# Mutating an antibody against FliT

The target is the flagellar protein FliT from a Rhodocyclaceae bacterium.

Target sequence: MPGSDLLHRFEDMATVSRRMVEAAQANAWDELLSLNDDLVRQREAIAALPPTGAAQLPIPQQARIGTLIREMQGHDHRIREVVGPMRDSLRDLLARKDRSLDLDRTYGAFRQSR

Starting antibody Fv, numbered sequentially along each chain: VH: QVQLQESGPGLVKPSETLSLTCTVSGGSVRGYFKYWGWIRQPPGKGLEWIGSIPRFGNTNYNPSLKSRVTISVDTSKNQFSLKMNSMTAADTAVYYCARLDYGPGLSLLFFGSKYFAYWGQGTLVTVSS VL: QSALTQPPSVSGAPGQRVAISCTGSSANIGSDDPFHWYQQLPRTAPKLLIYGSSNRASGVPDRFSGSQSGTSASLVITGLQPEDEADYFCQSTDYSLSSDVFGTGTKVTVL

The predicted pose of the binder on its target:
């Protein structure tokens, strides 16, 4: 349906959210964390848009956004149920990922300066 | 930067309906991912969440109050409101409005934990005949 | 009965360390959800102190710190000062009920 960049953004978010459920069910933890980063980025991009944009959409499209948000909230609930037994392992993976990025920046800078 | 101000009657008779309004400035009630909440505190007691309303999606209510509480948004006035039916002396409290924001960091849940980032100054509602 | 239990009060002399626990039931707050903390000075509205279990809100001194282990959280105040005398509330989410839950509250007294 042409004419709504906002609705397309919410549809794209919902697509990422569905892939997150699949990744969680498949124990694809690195993919799950990568998809979560992407979803957060898309959320922040929408949050930066003028809040009046949704009111300019036809009422059915506004209702569609609500449906997509409720679907994504359902995905969050389901992901929480699946990852519960593995929460400590996922936190450890996130901690190693952040430390690895810090080391790569520091180590790479030393190499380049020499 | 966001400011919240409660308004409404300070005195309500038993069995009547409380109606409070929160006026938002420095921000918009139309925000796509913001929740707008009501909390109360009886004198000398703790905090009780009443409910929270998003721009899109389902309104969340405290299960113990849900049967008599309605929260709504008026986007044209940049306000959100609380109605609570069948007031009793036990409902005497300071009522606060607040904006809820999502937690950052390691949460895997996109719509996970929310915290009360900004609070109004509160308004005392006394239920008395 | 609140699903988040805090001690009713704690006290310390200026300069001392106090800790406030916040403990949830695994049945009601059974996921590892973040805990948030609010300070309520006398006769004022609550204000955000700690969010996401360990992040200080803007303007909060670094003598305030938070931590979490499972369904329990702790707020620590080091270098206790007279202006820290207040009520402190934790908060988390009962995700199964889509409900926000405040702790029972702790009064900090500075001796």
């Amino acid at each position: 349906m042409p004419g709504s960049d906002l609705l397309h953004r919410f549809e794209d978010m919902a697509t990422v959210s569905r892939r997150m459920v699949e990744a969680a069910q498949a124990n694809a933890w690195d993919e799950l964390l990568s998809l979560n980063d992407d979803l957060v980025r898309q959320r922040e991009a929408i949050a930066a848009l003028p809040p009046t944009g949704a009111a300019q959409l036809p009422i059915p499209q506004q209702a569609r956004i609500g449906t997509l948000i409720r679907e994504m909230q359902g995905h969050d609930h389901r992901i929480r149920e699946v990852v519960g037994p593995m929460r400590d392992s996922l936190r450890d993976l996130l901690a190693r990922k952040d430390r690895s990025l810090d080391l790569d920046r520091t180590y790479g800078a030393f190499r380049q300066s020499r | 930067q966001v400011q919240l101000q409660e308004s409404g009657p300070g005195l309500v008779k038993p069995s009547e309906t409380l109606s409070l309004t929160c006026t938002v400035s420095g921000g918009s009630v139309r925000g796509y991912f913001k929740y707008w909440g009501w909390i109360r505190q009886p004198p000398g007691k703790g905090l009780e969440w009443i409910g929270s309303i998003p721009r899109f999606g389902n309104t969340n209510y405290n299960p113990s109050l849900k049967s008599r509480v309605t929260i709504s948004v008026d986007t044209s006035k940049n306000q959100f409101s609380l109605k609570m039916n069948s007031m009793t002396a036990a409902d005497t409290a300071v009522y606060y409005c607040a904006r809820l924001d999502y937690g950052p960091g390691l949460s895997l849940l996109f719509f996970g934990s929310k915290y009360f980032a900004y609070w109004g100054q509160g308004t005392l509602v006394t239920v008395s005949s | 009965q609140s699903a988040l239990t805090q001690p009713p009060s704690v006290s310390g002399a200026p300069g001392q360390r106090v800790a406030i626990s916040c403990t949830g039931s695994s049945a009601n707050i059974g996921s590892d959800d973040p805990f948030h903390w609010y300070q309520q000075l006398p006769r004022t509205a609550p204000k955000l102190l700690i969010y996401g279990s360990s992040n200080r809100a803007s303007g909060v001194p670094d003598r305030f710190s938070g931590s979490q282990s499972g369904t329990s959280a702790s707020l620590v105040i080091t270098g206790l000062q007279p202006e820290d005398e207040a009520d402190y509330f934790c908060q988390s989410t009962d995700y199964s009920l889509s409900s926000d839950v405040f702790g029972t509250g702790t009064k900090v007294t500075v001796l």

Every structure and binding outcome here is a computational prediction rather than a measurement.

## Variant 1

What happens with glycine in place of heavy Tyr32, serine in place of heavy Phe33 and methionine in place of heavy Phe110?

Result: The variant ranks far lower and cannot be placed reliably. The two CDR-H1 rings originally cover target Phe10 and Ile46, while heavy Phe110 in CDR-H3 meets target Met13 and Leu39. Losing all three rings probably strips away hydrophobic packing.

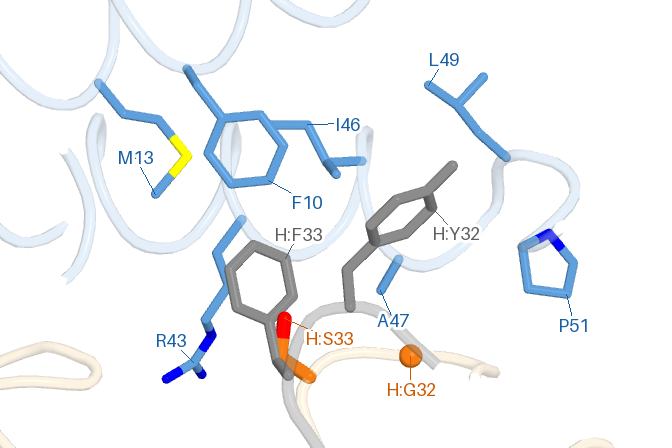
Heavy Gly32 and Ser33 (new in orange, old in gray) are overlaid on the earlier pose near target Phe10 and Ile46 (blue). Only one of the repeated predictions is pictured each time, with dashes for its possible hydrogen bonds; some don't hold up in repeat predictions, and the text doesn't count them.

## Variant 2

How about alanine in place of heavy Ser28, proline in place of heavy Phe33 and alanine in place of light Ser96?

Result: This is a large predicted loss, with an uncertain pose. The serines make limited contact, whereas heavy Phe33 lies against target Phe10, Met13 and Ile46. Proline removes that aromatic surface and may distort CDR-H1.

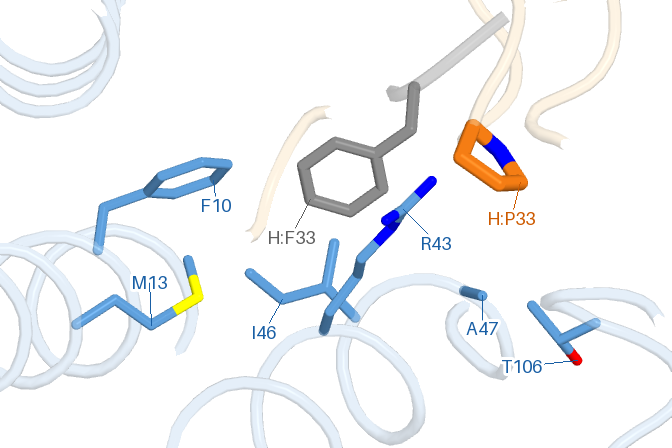
Proline replaces heavy Phe33, shown with target Phe10, Met13 and Ile46.

## Variant 3

What follows from tryptophan in place of heavy Gly57, tyrosine in place of heavy Asn58 and aspartate in place of heavy Leu109?

Result: The variant comes out far behind in the prediction. Originally, heavy Asn58 rests against target Arg70 and heavy Leu109 against target Arg80. Two added rings might crowd CDR-H2, but no dependable pose shows the cause.

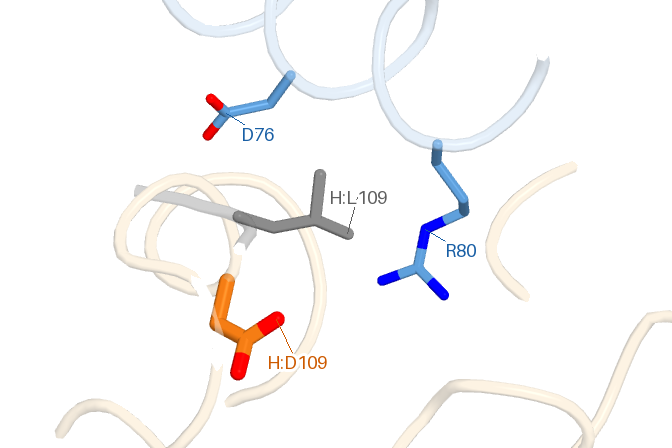
Aspartate replaces heavy Leu109, overlaid on the earlier pose with target Asp76 and Arg80.

## Variant 4

What about aspartate in place of heavy Gly57, histidine in place of heavy Leu108 and isoleucine in place of heavy Phe110?

Result: The ranking is about unchanged. Heavy Asp57 forms a salt bridge with target Arg70. As the pose shifts, heavy Ile110 takes over the contact heavy Leu108 had with target Leu90, while heavy Phe111 loses target Asp76. These changes may cancel.

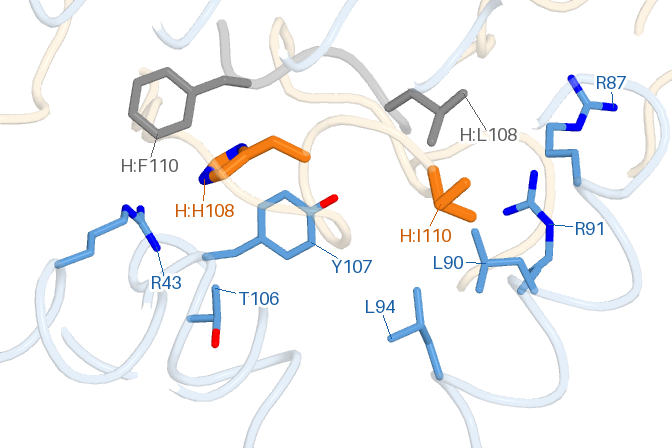
Heavy Ile110 and His108 appear with target Arg43, Leu90 and Arg91, the old binder overlaid on the new pose.

## Variant 5

How does the design fare with phenylalanine in place of heavy Leu109, glycine in place of heavy Phe111 and asparagine in place of light Asp33?

Result: It comes out roughly level. Heavy Phe111's packing against target Met72 and Gln73 disappears, as does light Asp33's salt bridge to target Arg80. Heavy Phe56 reaches target Phe10, but the contacts do not fully explain this tolerance.

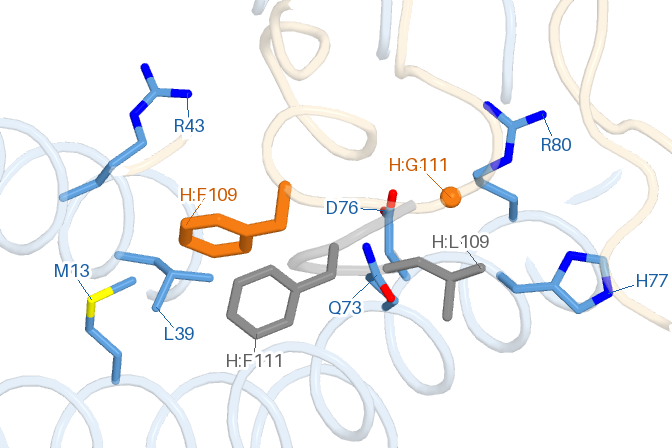
Heavy Phe109 and Gly111 appear with target Asp76 and Arg80, the old binder overlaid on the new pose.

## Variant 6

What comes of valine in place of heavy Asn58, alanine in place of light Ser31 and glycine in place of light Asp32?

Result: By the model, binding is about equally likely. Valine keeps the contact with target Arg70. In CDR-L1, glycine trades a salt bridge to target Arg91 for a backbone hydrogen bond and removes a like charge near target Asp88, plausibly an even exchange.

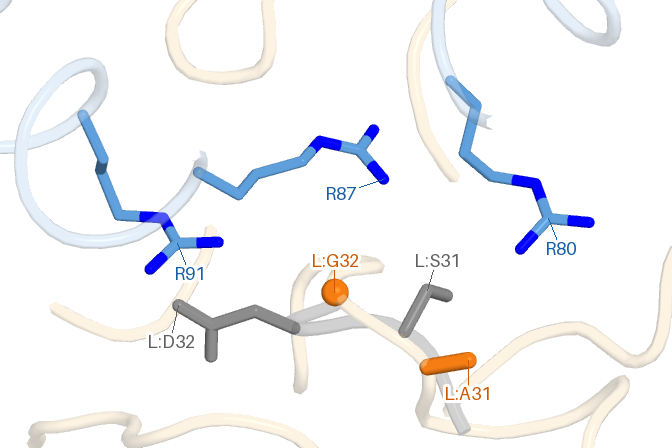
The new light Gly32 and Ala31 appear with target Arg80, Arg87 and Arg91.

## Variant 7

What happens with threonine in place of heavy Tyr32, valine in place of heavy Phe33 and isoleucine in place of heavy Phe110?

Result: The predicted loss is large, and the pose unreliable. The isoleucine is tolerated in variant 4, so suspicion falls on CDR-H1, where short, branched side chains probably cannot cover target Phe10 and Ile46 as rings do.

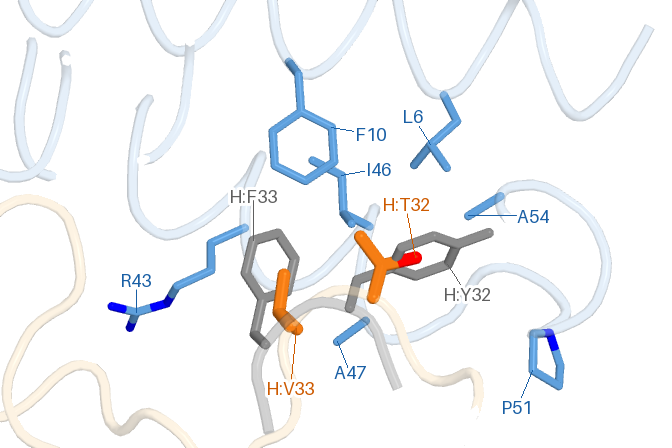
The new heavy Thr32 and Val33 appear with target Leu6, Phe10 and Ile46.

## Variant 8

How about glycine in place of heavy Tyr32, alanine in place of heavy Gly57 and phenylalanine in place of heavy Leu108?

Result: It ranks far lower, without a trustworthy pose. Glycine gives up tyrosine's packing and its hydrogen bonds to the backbone of target Pro50 and Ala54. That is a plausible cause, though no mutation is isolated.

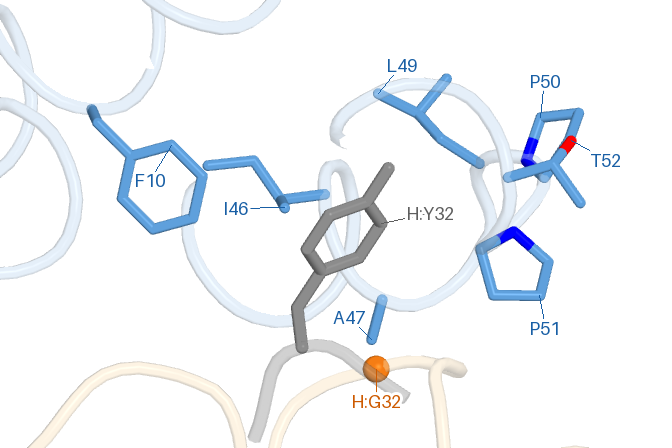
Glycine replaces heavy Tyr32, overlaid on the earlier pose with target Ile46, Pro50 and Pro51.

## Variant 9

What follows from phenylalanine in place of heavy Arg30, lysine in place of heavy Phe33 and tyrosine in place of heavy Phe56?

Result: The model finds binding far less likely and cannot settle on a pose. Lysine would bring positive charge into a hydrophobic patch beside target Arg43. The other mutations could disturb packing at target Pro51 and Ile65.

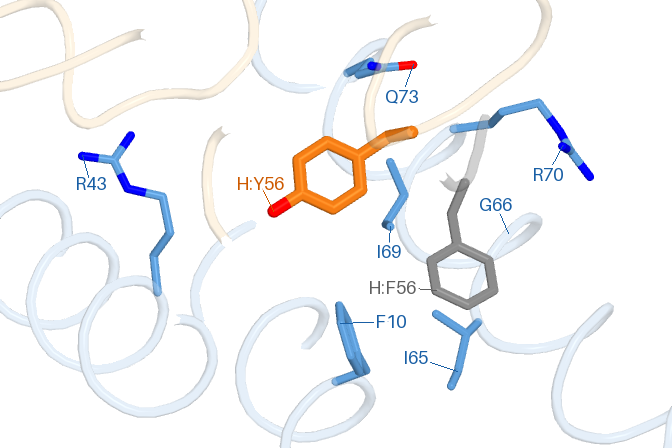
Tyrosine replaces heavy Phe56, overlaid on the earlier pose with target Ile65, Gly66 and Ile69.

## Variant 10

What about isoleucine in place of heavy Gly103, aspartate in place of heavy Leu106 and glutamate in place of light Asp33?

Result: This ranks higher and replaces the starting design as the running best. The longer glutamate keeps the salt bridge to target Arg80 and adds one to target Arg87. In CDR-H3, isoleucine grazes target Arg43, while aspartate gives up target Leu94 and lies near target Arg91. Better charge matching may contribute.

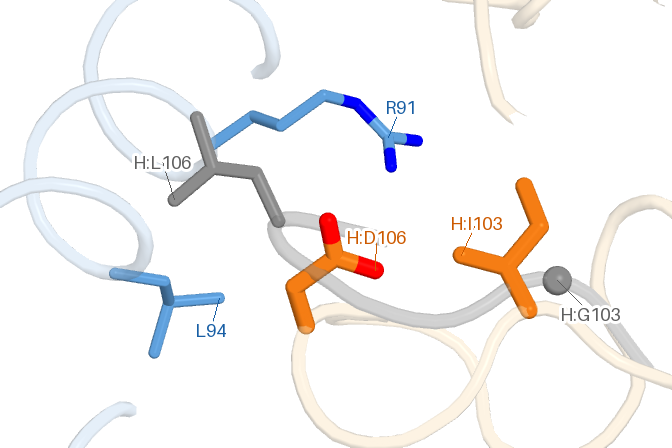
The new heavy Asp106 and Ile103 appear with target Arg91 and Leu94.

## Variant 11

Building on variant 10, what comes of phenylalanine in place of heavy Leu108, glycine in place of heavy Phe111 and aspartate in place of light Glu33?

Result: A large predicted gain makes this the running best. The pose shifts, with heavy Phe108 against target Leu33, Asn36 and Leu94. Glycine vacates target Ile69 and Gln73, which heavy Tyr102 now covers. Light Asp33 pairs with target Arg80 and hydrogen-bonds to target His77, losing the bridge to target Arg87.

Glycine may let CDR-H3 resettle around the new ring. The heavy mutations appear separately in variants 5 and 8 without a gain, so context probably matters.

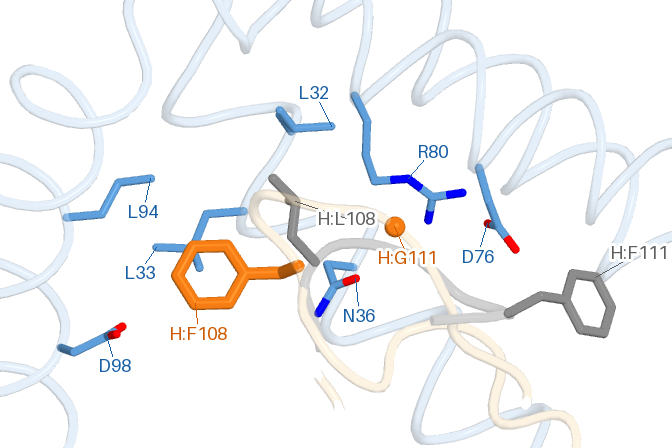
The new heavy Phe108 and Gly111 appear with target Leu33, Asn36, Asp76 and Leu94.

## Variant 12

How does variant 11 fare with proline in place of heavy Ile103, arginine in place of heavy Phe108 and leucine in place of heavy Gly112?

Result: The new variant falls far behind in the prediction. In a shifted pose, arginine leaves the leucine-rich patch for target Tyr107, and proline only brushes target Arg43. Leucine meets target Met72 but lacks glycine's backbone hydrogen bonds to target Asp76 and Arg80. Any of these could unsettle CDR-H3.

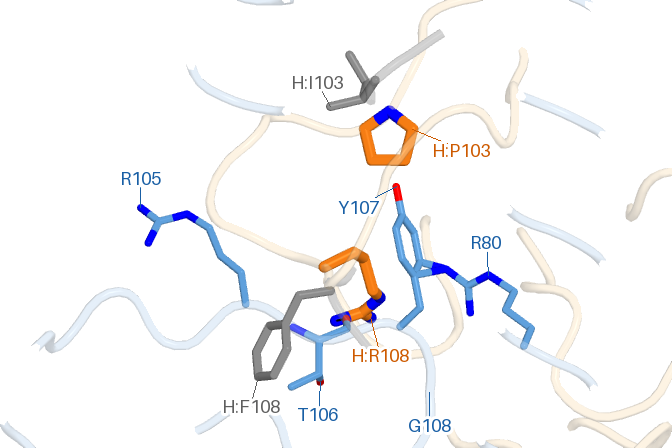
Heavy Arg108 and Pro103 appear with target Arg80 and Tyr107, the old binder overlaid on the new pose.

## Variant 13

What happens with serine in place of heavy Gly31, tryptophan in place of heavy Phe108 and histidine in place of light Tyr95?

Result: It ranks lower than the running best. Tryptophan, perhaps too bulky for phenylalanine's site, moves to target Asp76, Ile79, Arg80 and Arg87. In CDR-L3, histidine loses tyrosine's hydrogen bond to target Arg80. Serine, like glycine, only grazes target Pro51.

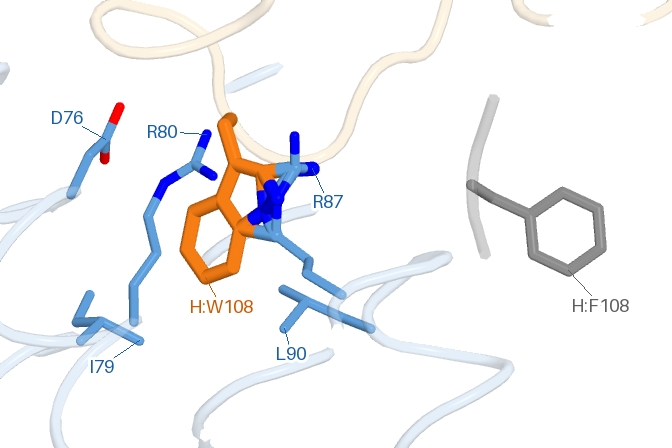
Heavy Trp108 appears with target Ile79, Arg80 and Arg87, the old binder overlaid on the new pose.

## Variant 14

How about tyrosine in place of heavy Ser28, phenylalanine in place of light Asp32 and leucine in place of light Pro34?

Result: A large predicted loss follows, with no reliable placement. In the running best, both light residues lie against target Arg80. Bulky hydrophobic replacements may suit this basic surface poorly, and tyrosine could crowd target Pro51.

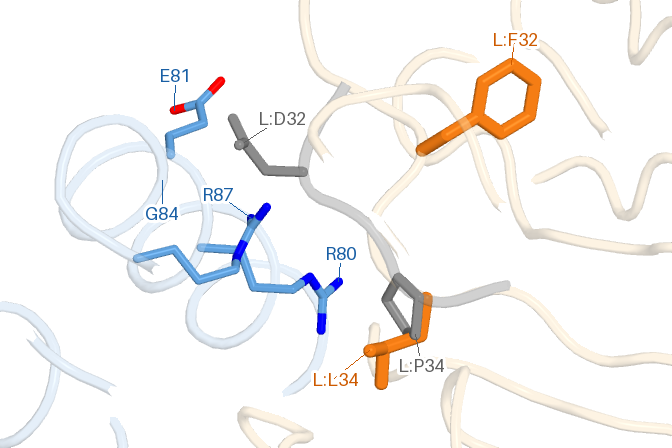
Light Phe32 and Leu34 are overlaid on the earlier pose with target Arg80 and Arg87.

## Variant 15

What follows from phenylalanine in place of heavy Tyr32, glutamate in place of heavy Tyr102 and aspartate in place of heavy Phe110?

Result: Binding is far less likely, by the model. Without tyrosine's hydroxyl, heavy Phe32 loses the hydrogen bonds to the target backbone. The pose shifts, with glutamate bridging to target Arg43 and aspartate to target Arg91. These salt bridges apparently cannot offset the lost packing and hydrogen bonds.

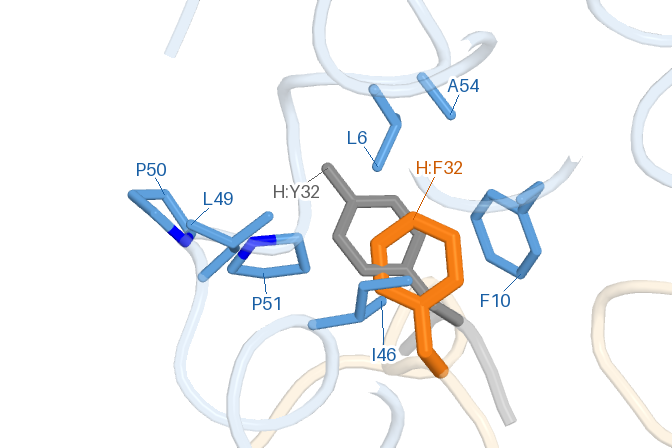
Phenylalanine replaces heavy Tyr32, shown with target Leu6, Phe10, Pro50 and Ala54.

## Variant 16

What about proline in place of heavy Gly105, histidine in place of heavy Phe110 and histidine in place of light Tyr95?

Result: The variant ranks far lower. Heavy His110 makes no lasting contact, whereas phenylalanine lies against target Arg87 and Arg91. Light His95 loses the hydrogen bond to target Arg80. Proline may reshape CDR-H3, since its neighbours lose packing against target Leu39 and Arg43.

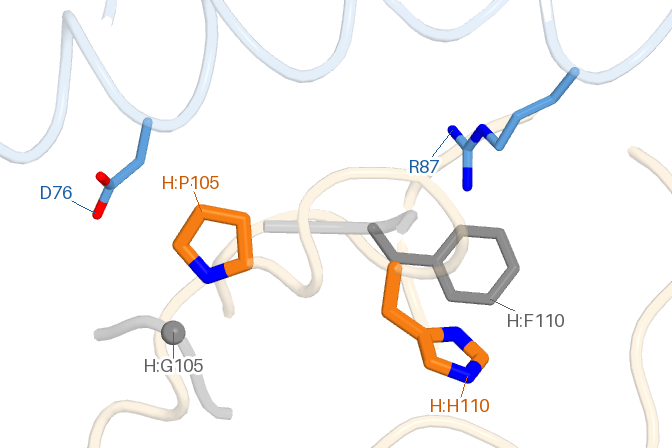
Heavy His110 and Pro105 appear with target Asp76 and Arg87, the old binder overlaid on the new pose.

## What FliT wants from a binder

Variant 11 is best overall and ranks far above the start. It carries heavy Ile103, Asp106, Phe108 and Gly111, with light Asp33 restored.

Final sequence: VH: QVQLQESGPGLVKPSETLSLTCTVSGGSVRGYFKYWGWIRQPPGKGLEWIGSIPRFGNTNYNPSLKSRVTISVDTSKNQFSLKMNSMTAADTAVYYCARLDYIPGDSFLFGGSKYFAYWGQGTLVTVSS VL: QSALTQPPSVSGAPGQRVAISCTGSSANIGSDDPFHWYQQLPRTAPKLLIYGSSNRASGVPDRFSGSQSGTSASLVITGLQPEDEADYFCQSTDYSLSSDVFGTGTKVTVL

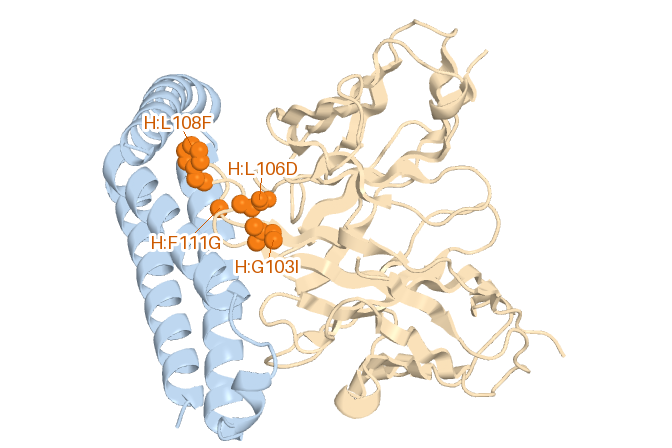
The final complex shows the target in pale blue and the binder in pale orange, with side chains changed from the start as orange spheres.

Because mutations come in groups, individual preferences are inferences. The predictions favor aromatic heavy Tyr32, Phe33 and Phe56 around target Phe10, Ile46 and Ile65, with the tyrosine hydroxyl reaching the target backbone. In CDR-H3, they favor heavy Tyr102 against target Ile69 and Gln73, and hydrophobic heavy Phe108, Leu109 and Phe110 across target Leu33, Leu90, Arg91 and Leu94, followed by flexible glycines. Acidic light Asp32 and Asp33 and hydrogen-bonding light Tyr95 suit the surface around target Arg80.

The predictions argue against removing the CDR-H1 rings, putting arginine or tryptophan at heavy position 108, adding prolines to CDR-H3 or hydrophobic bulk to CDR-L1, and trading aromatic packing for salt bridges.